What Makes a Better Antibody Against a Cupin Domain

The target is a cupin type-2 domain-containing protein from Gammaproteobacteria: MEQTNVAKQWAGRGFSCAIWTDPPGRVWADFVHDADEIVMLIDGEIEVSFRGRTLHPQPGEEVLIPAGTSHTVRNIGKTTNHWYCGYRLARSE

The starting antibody Fv, numbered sequentially along its heavy chain (HC) and light chain (LC), is: VH: QVQLVQSGAEVKKTGSSVKVSCKASGYGMTIDNVHWVRQAPGQALEWMGHFDDEEDEAKYNDKFKGRVTLTVDRSMSTAYMELSSLRSEDTAMYYCKTDGPGVSYWGQGTMVTVSS VL: DIVMTQSPDSLAVSLGERATINCKSSQSLFNPLSLINYLTWYQQKPGQPPKLLIYWALFRASGVPDRFSGSGSGTDFTLTISSLQAEDVAVYYCQNLYRSPLTFGQGTKVEIK

The predicted pose of the binder on its target:
């Protein structure tokens, strides 16, 4: 619900928390990060694809993208969307 | 492929103005939250300002206050930077850029040369 | 204004050796709510626009080789090239993305010894 509450919950799990704003039709294609990533829609619509899966999470549903996994994030809606993005801060061994 | 393509090099006289365009093209790319950065020959990068799409207004480095105007034409996927009252020290490469999650897209740069 | 100071101004390193570049900000770039340091590193080669290497102090941009790493927090940040390659000869810049004006460091030129 509130930005501060999500940031605190993710901090307790060792994740950063930033907000991205995407206009309709925005595509972030074939991205790879070397840290685990959480994506969570705030409002609007989002499509998250990786490893042959295509997901349409509802607002508040977390999607975990493991480190090293190529993924694509799309705004498939007709309005600007907002979504949280968090990266695991500590390296795993 | 996502690209920011800038208008061509300009040669201007002291006291005139220049307007540089920055067009976004490529699958899934739109023009938003564009920053403008300049670099005089052999010098460091210098941030000029950005257009804040959420507030629908430009924000400027006070060094350029009153001389820089930033605008966006969303229907043409194009951002503009206009610098007025040009001086010789405004001779520089001018870049547009926009950022995404773990990526930064930069235009190829526009050389602006200001002479008397 | 947040002043970004890089050290050294230039650095000569043998191929395969470690290169270390420091960036110090006059104010903290850390946001305790997001847990993000709003510090970015760029690589710039002659005649080219800057290229993103490291964002939020710690994370490699997509496609950046793993010999590049970022570390630090608050006011003190480091870019490390673990094993310098010929293609790494460039000028490196840090940038404050926390508060306007979004200032750059003066740059660090890296050369092969």
């Amino acid at each position: 619900m509130e930005q501060t509450n999500v940031a605190k919950q993710w901090a307790g799990r060792g994740f950063s928390c930033a907000i991205w704003t995407d206009p309709p039709g925005r595509v972030w294609a074939d991205f790879v990060h070397d840290a685990d990533e959480i994506v969570m829609l705030i409002d609007g619509e989002i499509e998250v694809s990786f490893r042959g899966r295509t997901l349409h999470p509802q607002p508040g549903e977390e999607v975990l993208i493991p480190a090293g996994t190529s993924h694509t994030v799309r705004n498939i809606g007709k309005t600007t969307n907002h979504w949280y993005c968090g990266y695991r801060l500590a390296r795993s061994e | 492929q996502v690209q920011l393509v800038q208008s061509g090099a300009e040669v201007k006289k002291t006291g005139s103005s220049v307007k540089v365009s920055c067009k976004a093209s490529g699958y899934g790319m739109t023009i938003d939250n564009v920053h403008w950065v300049r670099q005089a020959p052999g010098q460091a990068l210098e941030w000029m300002g950005h257009f804040d799409d959420e507030e629908d207004e430009a924000k400027y480095n006070d060094k350029f206050k009153g001389r820089v105007t930033l605008t966006v034409d969303r229907s043409m996927s194009t951002a503009y930077m206009e610098l007025s009252s040009l001086r010789s020290e405004d001779t520089a490469m001018y870049y547009c850029k926009t950022d995404g999650p773990g990526v930064s897209y930069w235009g190829q740069g526009t050389m602006v040369t200001v002479s008397s | 204004d947040i002043v970004m100071t890089q050290s050294p101004d230039s650095l000569a390193v043998s191929l395969g050796e470690r290169a270390t570049i420091n960036c110090k900000s006059s104010q903290s770039l850390f946001n305790p709510l997001s847990l993000i340091n709003y510090l970015t590193w760029y690589q710039q080669k002659p005649g080219q626009p800057p290229k993103l290497l490291i964002y939020w102090a710690l994370f490699r941009a997509s496609g950046v080789p793993d010999r590049f790493s970022g570390s630090g927090s608050g006011t003190d940040f480091t870019l490390t090239i673990s094993s310098l390659q010929a293609e790494d000869v460039a000028v490196y810049y840090c940038q404050n993305l926390y508060r306007s004006p979004l200032t750059f460091g003066q740059g660090t030129k890296v050369e092969i010894k």

All structures and outcomes here are computed predictions, not laboratory measurements.

1. What does HC Pro101Ala do in CDR-H3? The candidate comes out far behind the starting design in the prediction. Proline nestles against target Trp20, Trp28 and Trp83, whereas the alanine version cannot be placed reliably on the target. Proline's ring probably both fills this aromatic patch and stiffens the loop, so it stays.

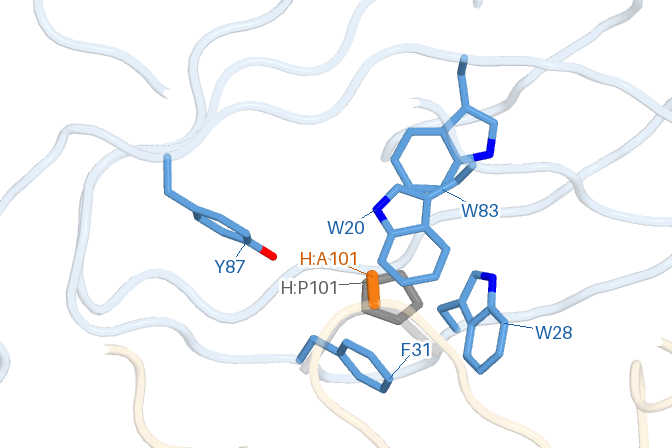
HC Pro101Ala, with the old side chain in gray, the new one in orange and target Trp20, Trp28, Phe31, Trp83 and Tyr87 in blue. Here and below, any dashes link polar atoms that lie close in one sampled model; the description keeps to bonds found in a majority of the models.

2. How does HC Val103Leu fare in the same loop? It falls far behind the parent sequence. Valine rests against target Trp28 and Phe31, but leucine keeps only Phe31. Hydrogen bonds from LC Tyr55 to target Tyr87 and from LC Ser62 to the target Val32 backbone also disappear. The longer side chain may disturb the fit of the neighboring light chain.

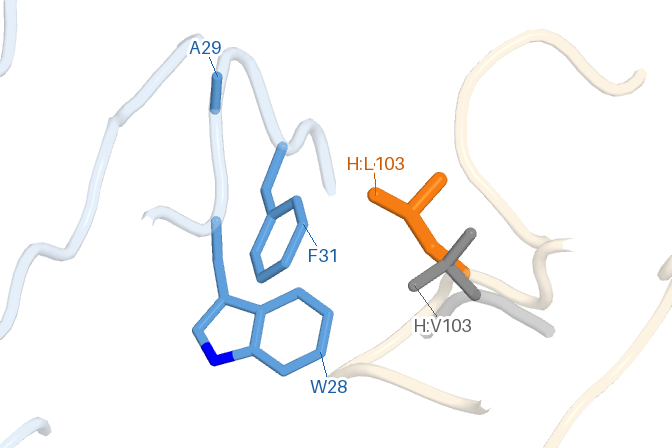
HC Val103Leu with target Trp28, Ala29 and Phe31.

3. What follows from HC Thr30Ser in CDR-H1? The prediction puts it level with the parent sequence. Serine preserves the backbone and side-chain hydrogen bonding to target Arg26 but gives up threonine's contact with target Pro23. The missing methyl group appears to matter little, and threonine is retained.

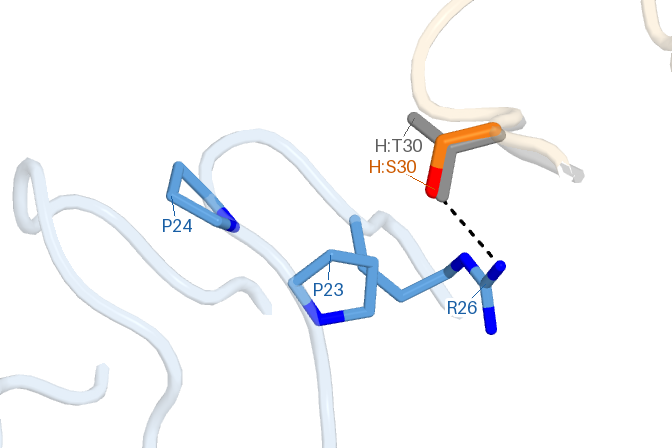
HC Thr30Ser with target Pro23, Pro24 and Arg26.

4. Where does HC Asp32Arg, also in CDR-H1, place the design? It comes out far behind. Both residues touch target Pro23, but arginine cannot form aspartate's salt bridge with target Arg26. Hydrogen bonds from HC Gly28 to target Val27 and from HC Thr30 to target Arg26 go too. Bringing like charges together probably unsettles the loop.

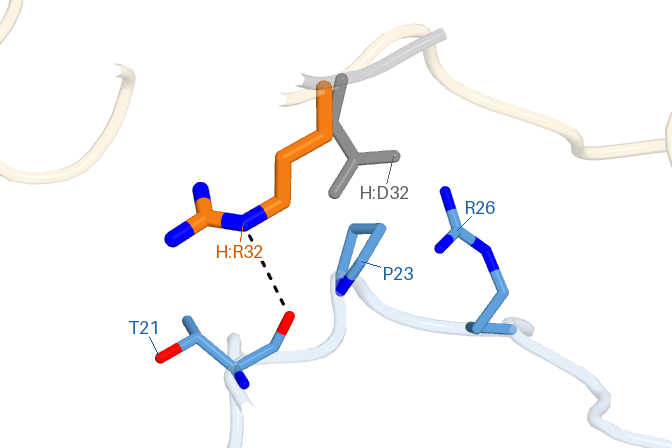
HC Asp32Arg with target Thr21, Pro23 and Arg26.

5. What happens with HC Tyr105Ile at the end of CDR-H3? The candidate roughly ties, and tyrosine stays. Tyrosine only grazes target Trp28 and Phe31, while isoleucine grazes Trp28 alone. Target Arg26 also loses a hydrogen bond from HC Thr30 and its salt bridge with HC Asp32. That this costs so little suggests the preceding result reflects more than a missing salt bridge.

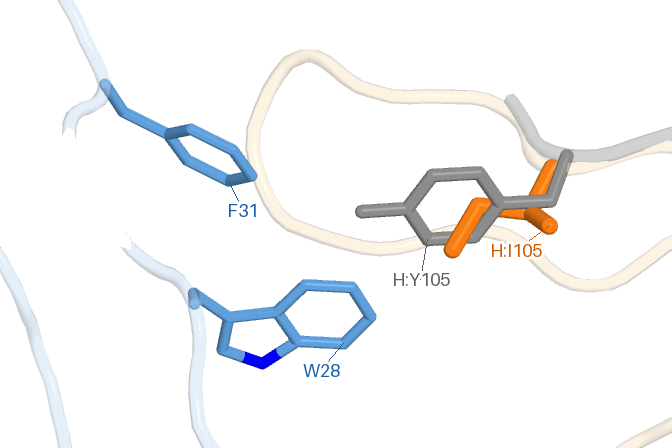
HC Tyr105Ile with target Trp28 and Phe31.

6. How does HC Gly28Leu in CDR-H1 compare? It finishes about even and is not adopted. Glycine's backbone hydrogen-bonds to target Arg26 and Val27. Leucine instead lays its side chain against Arg26, and HC Thr30 loses its hydrogen bonding to that residue. The new nonpolar contact may offset the polar losses.

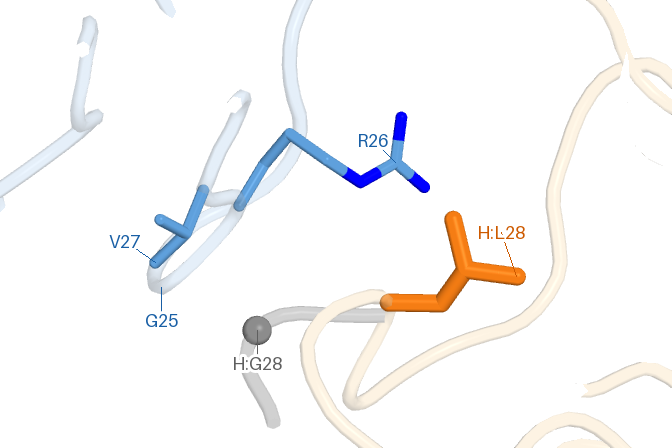
HC Gly28Leu with target Gly25, Arg26 and Val27.

7. What is the effect of HC Glu54Gln in CDR-H2? This change comes out behind in the prediction. Glutamate hydrogen-bonds to target Thr21 and His82, which glutamine merely brushes, and HC Thr30 slips away from target Pro23. Since the side chains are similar in size, the charged carboxylate is likely the better hydrogen-bond partner here.

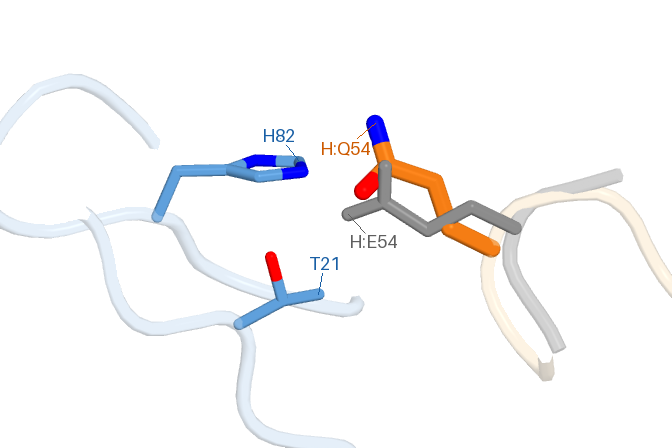
HC Glu54Gln with target Thr21 and His82.

8. What about HC Tyr105Arg? The candidate trails the parent sequence. Of tyrosine's faint contacts with target Trp28 and Phe31, arginine retains only Phe31, and the HC Thr30 backbone loses its hydrogen bond to target Arg26. Given that isoleucine is tolerated, this aromatic edge may suit an uncharged side chain better than a positive one.

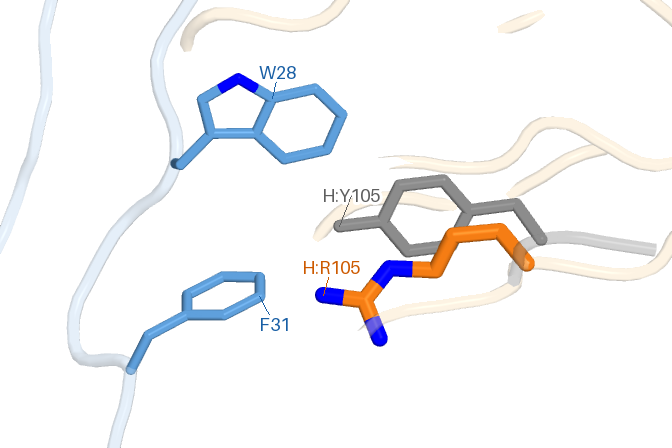
HC Tyr105Arg with target Trp28 and Phe31.

9. What does LC Leu102Tyr do in CDR-L3? It comes out ahead and becomes the parent sequence. Neither residue makes lasting contact with the target, although HC Thr30 now also leans against target Arg26. The contacts do not really explain the gain, which may arise indirectly from how the two antibody chains sit together.

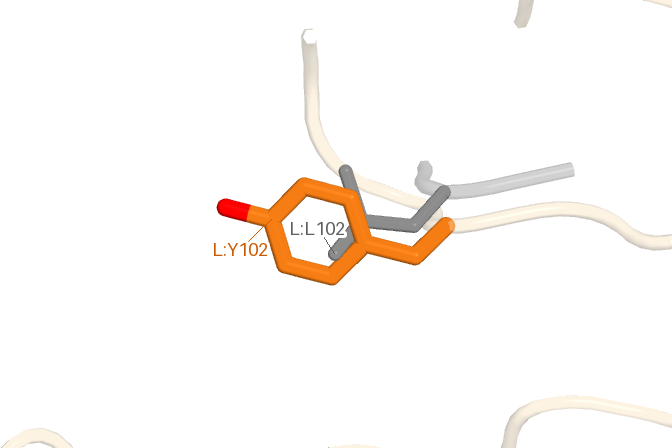
LC Leu102Tyr, with no target residue near enough to be drawn.

10. How does HC Met29Phe fare in CDR-H1? The prediction shows little difference, so methionine remains. Methionine only skims target Arg26, whereas phenylalanine settles against Arg26 and Trp28. Meanwhile, HC Thr30 loses its packing with target Pro23 and Arg26, along with a hydrogen bond to Arg26. One position's gain seems to cancel its neighbor's loss.

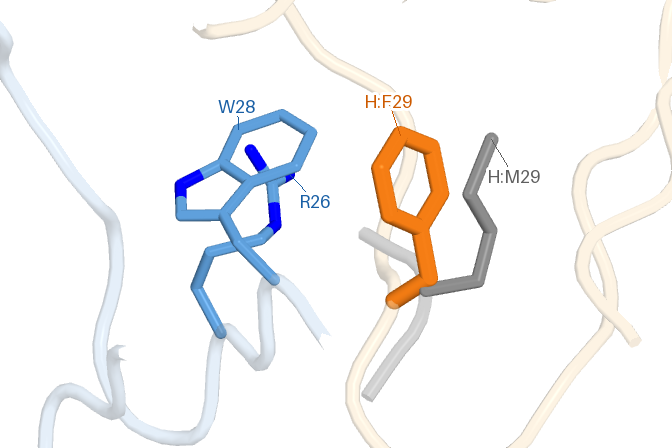
HC Met29Phe with target Arg26 and Trp28.

11. What comes of HC Gly100Met in CDR-H3? The candidate lands far behind. Glycine lies in light contact with target Trp20 and Trp28, and with methionine no dependable bound arrangement emerges. There may be no room for a long side chain, or the loop may need a backbone shape that glycine adopts more easily.

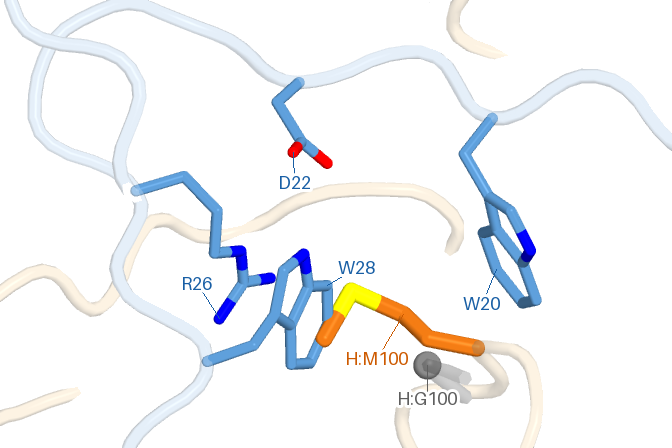
HC Gly100Met laid onto the earlier design's pose, with target Trp20, Asp22, Arg26 and Trp28.

12. Where does HC Met29Ser stand? It comes out behind the parent sequence. Methionine's slight touch on target Arg26 vanishes, and HC Thr30 no longer packs against that arginine. With phenylalanine tolerated and serine disfavored, hydrophobic bulk at this position probably helps support CDR-H1.

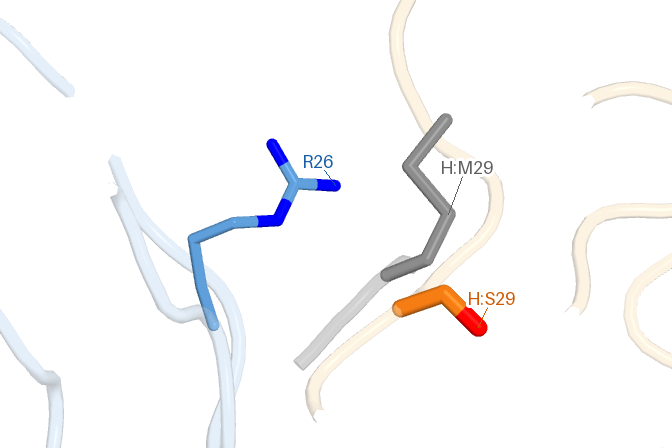
HC Met29Ser with target Arg26.

13. What happens with HC Gly28Ser? The prediction places it far behind. Glycine's backbone hydrogen bond to target Val27 gives way to glancing contacts with target Gly25 and Val27. HC Tyr27 loses a hydrogen bond to target Arg74, and HC Thr30 loses packing and a hydrogen bond with target Arg26. Serine may disrupt the backbone pairing without the compensation leucine offers, though leucine was tried on an earlier parent sequence.

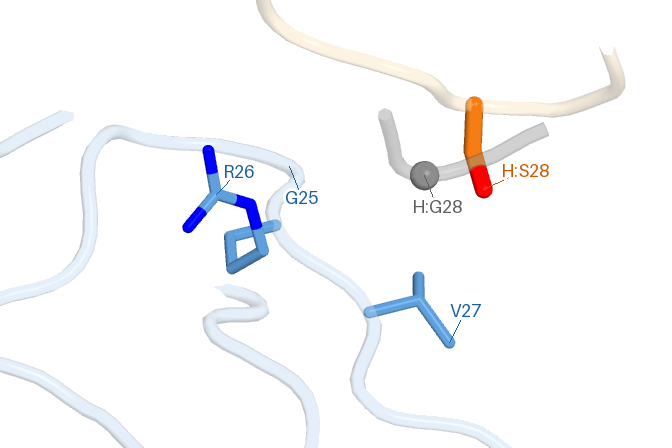
HC Gly28Ser with target Gly25, Arg26 and Val27.

14. How does LC Ser62Met in CDR-L2 compare? This candidate moves ahead, and the change is carried forward. Serine's hydrogen bond to the target Val32 backbone is exchanged for methionine packing against target Phe31, while HC Tyr105 loses a contact it has by now formed with target Trp28. Covering the aromatic ring with a flexible, nonpolar side chain apparently outweighs these losses.

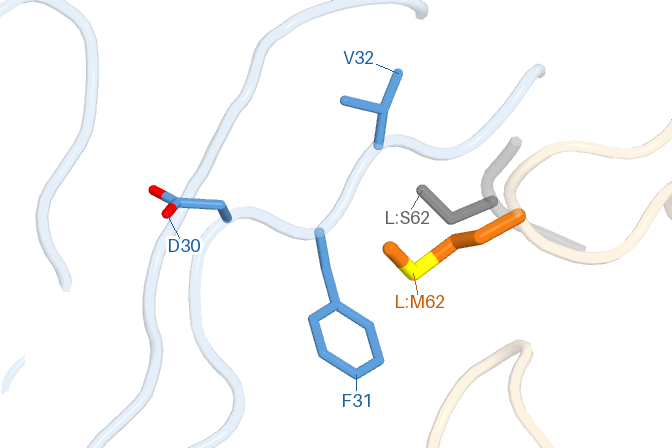
LC Ser62Met with target Asp30, Phe31 and Val32.

15. What is the result of LC Trp56Tyr in the same loop? It comes out ahead and becomes the parent sequence. Tryptophan spans target Ala18, Trp20 and Tyr87, while tyrosine keeps only Tyr87. However, LC Tyr55 switches its hydrogen bond from target Tyr87 to His33, and LC Met62 gains contact with target Val32. The smaller ring may let its neighbors seat better.

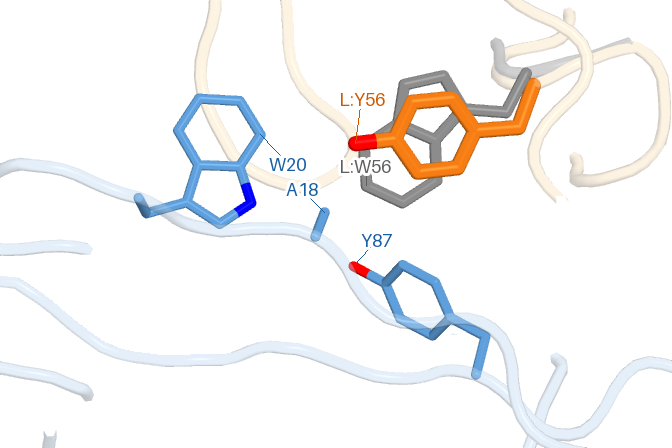
LC Trp56Tyr with target Ala18, Trp20 and Tyr87.

16. What does LC Ile36Met do in CDR-L1? The candidate falls behind in the prediction. Both side chains lie against target Ser16 and Ala18, so the contacts alone do not account for the difference. Branched isoleucine may fit this spot more snugly than flexible methionine.

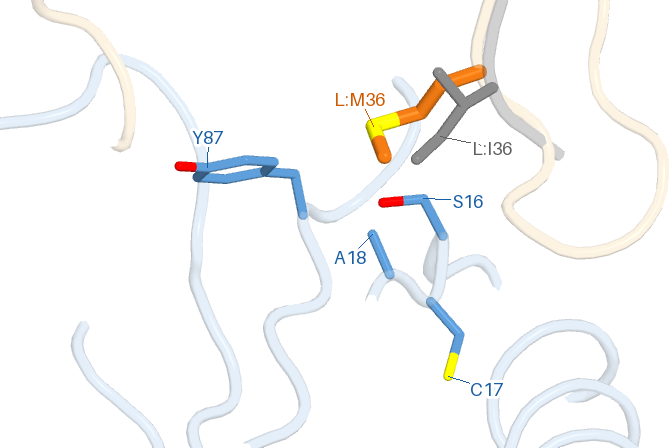
LC Ile36Met with target Ser16, Cys17, Ala18 and Tyr87.

17. How does LC Tyr55Asn, a framework change beside CDR-L2, fare? It ends up far behind. Tyrosine hydrogen-bonds to target His33 and presses against target Tyr87, while asparagine holds on to neither. LC Tyr56 loses target Tyr87 and LC Met62 loses target Val32, although HC Glu54 regains a hydrogen bond to target Thr21. The ring's reach and bulk likely organize this part of the interface.

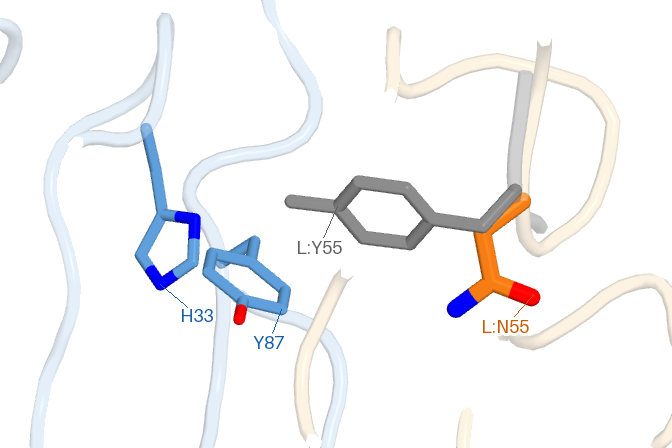
LC Tyr55Asn with target His33 and Tyr87.

18. What follows from LC Ile36Ala? The candidate comes out far behind the parent sequence. Isoleucine covers target Ser16 and Ala18, but alanine just grazes Ser16. Alongside the milder setback with methionine, this suggests that the position needs nonpolar bulk and that its shape matters too.

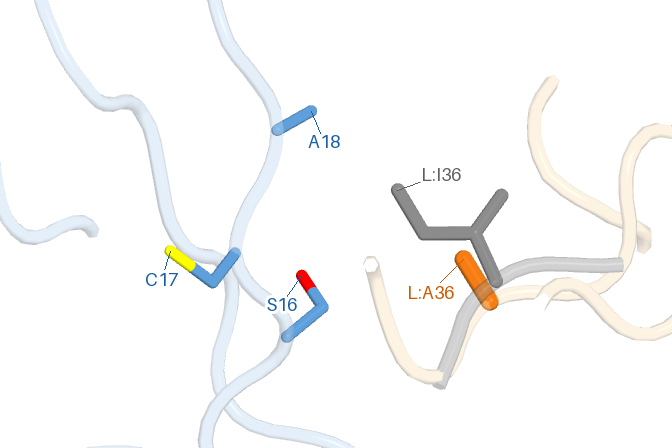
LC Ile36Ala with target Ser16, Cys17 and Ala18.

The best design is the candidate from trial 15, which carries LC Trp56Tyr/Ser62Met/Leu102Tyr. It comes out far ahead of the start, with a confidently predicted interface.

Its sequence is: VH: QVQLVQSGAEVKKTGSSVKVSCKASGYGMTIDNVHWVRQAPGQALEWMGHFDDEEDEAKYNDKFKGRVTLTVDRSMSTAYMELSSLRSEDTAMYYCKTDGPGVSYWGQGTMVTVSS VL: DIVMTQSPDSLAVSLGERATINCKSSQSLFNPLSLINYLTWYQQKPGQPPKLLIYYALFRAMGVPDRFSGSGSGTDFTLTISSLQAEDVAVYYCQNLYRSPYTFGQGTKVEIK

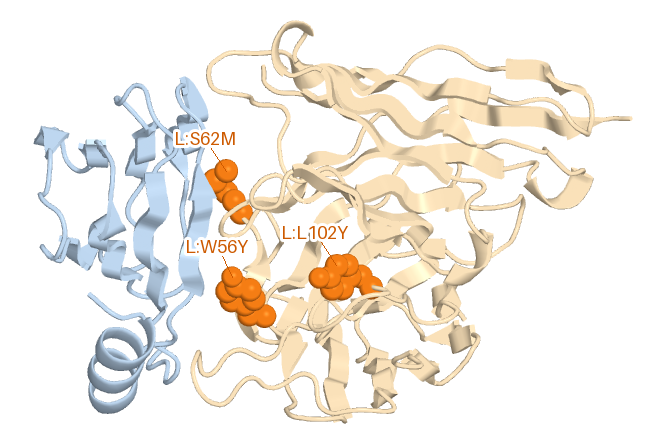
The whole final complex, with the target in pale blue, the binder in pale orange and the side chains that differ from the start as orange spheres.

Against the target's aromatic patch of Trp20, Trp28, Phe31 and Trp83, the predictions favor a compact CDR-H3, with HC Gly100, Pro101 and Val103. Around target Arg26 and Val27, they favor acidic HC Asp32, a small hydroxyl-bearing residue at HC 30 and hydrophobic bulk at HC 29. Glycine at HC 28 provides backbone pairing, though leucine is tolerated. Target Thr21 and His82 are best met by the carboxylate of HC Glu54.

On the light chain, the predictions favor tyrosines at LC 55 and 56 by target His33 and Tyr87, methionine at LC 62 against target Phe31 and Val32, and isoleucine at LC 36 over target Ser16 and Ala18. Tyrosine at LC 102 helps without steady contact. Other modelled contacts go untested, including LC Leu35 with target Ala11 and Leu89, LC Phe59 with target Ala35 and Tyr87, and the salt bridge from LC Arg60 to target Asp34.

The predictions argue against enlarging HC 100 or 103, placing arginine at HC 32 or 105, placing serine at HC 28 or 29, and trimming HC Pro101, LC Ile36 or LC Tyr55. Overall, they favor side chains that fit their own spot while leaving their neighbors well seated.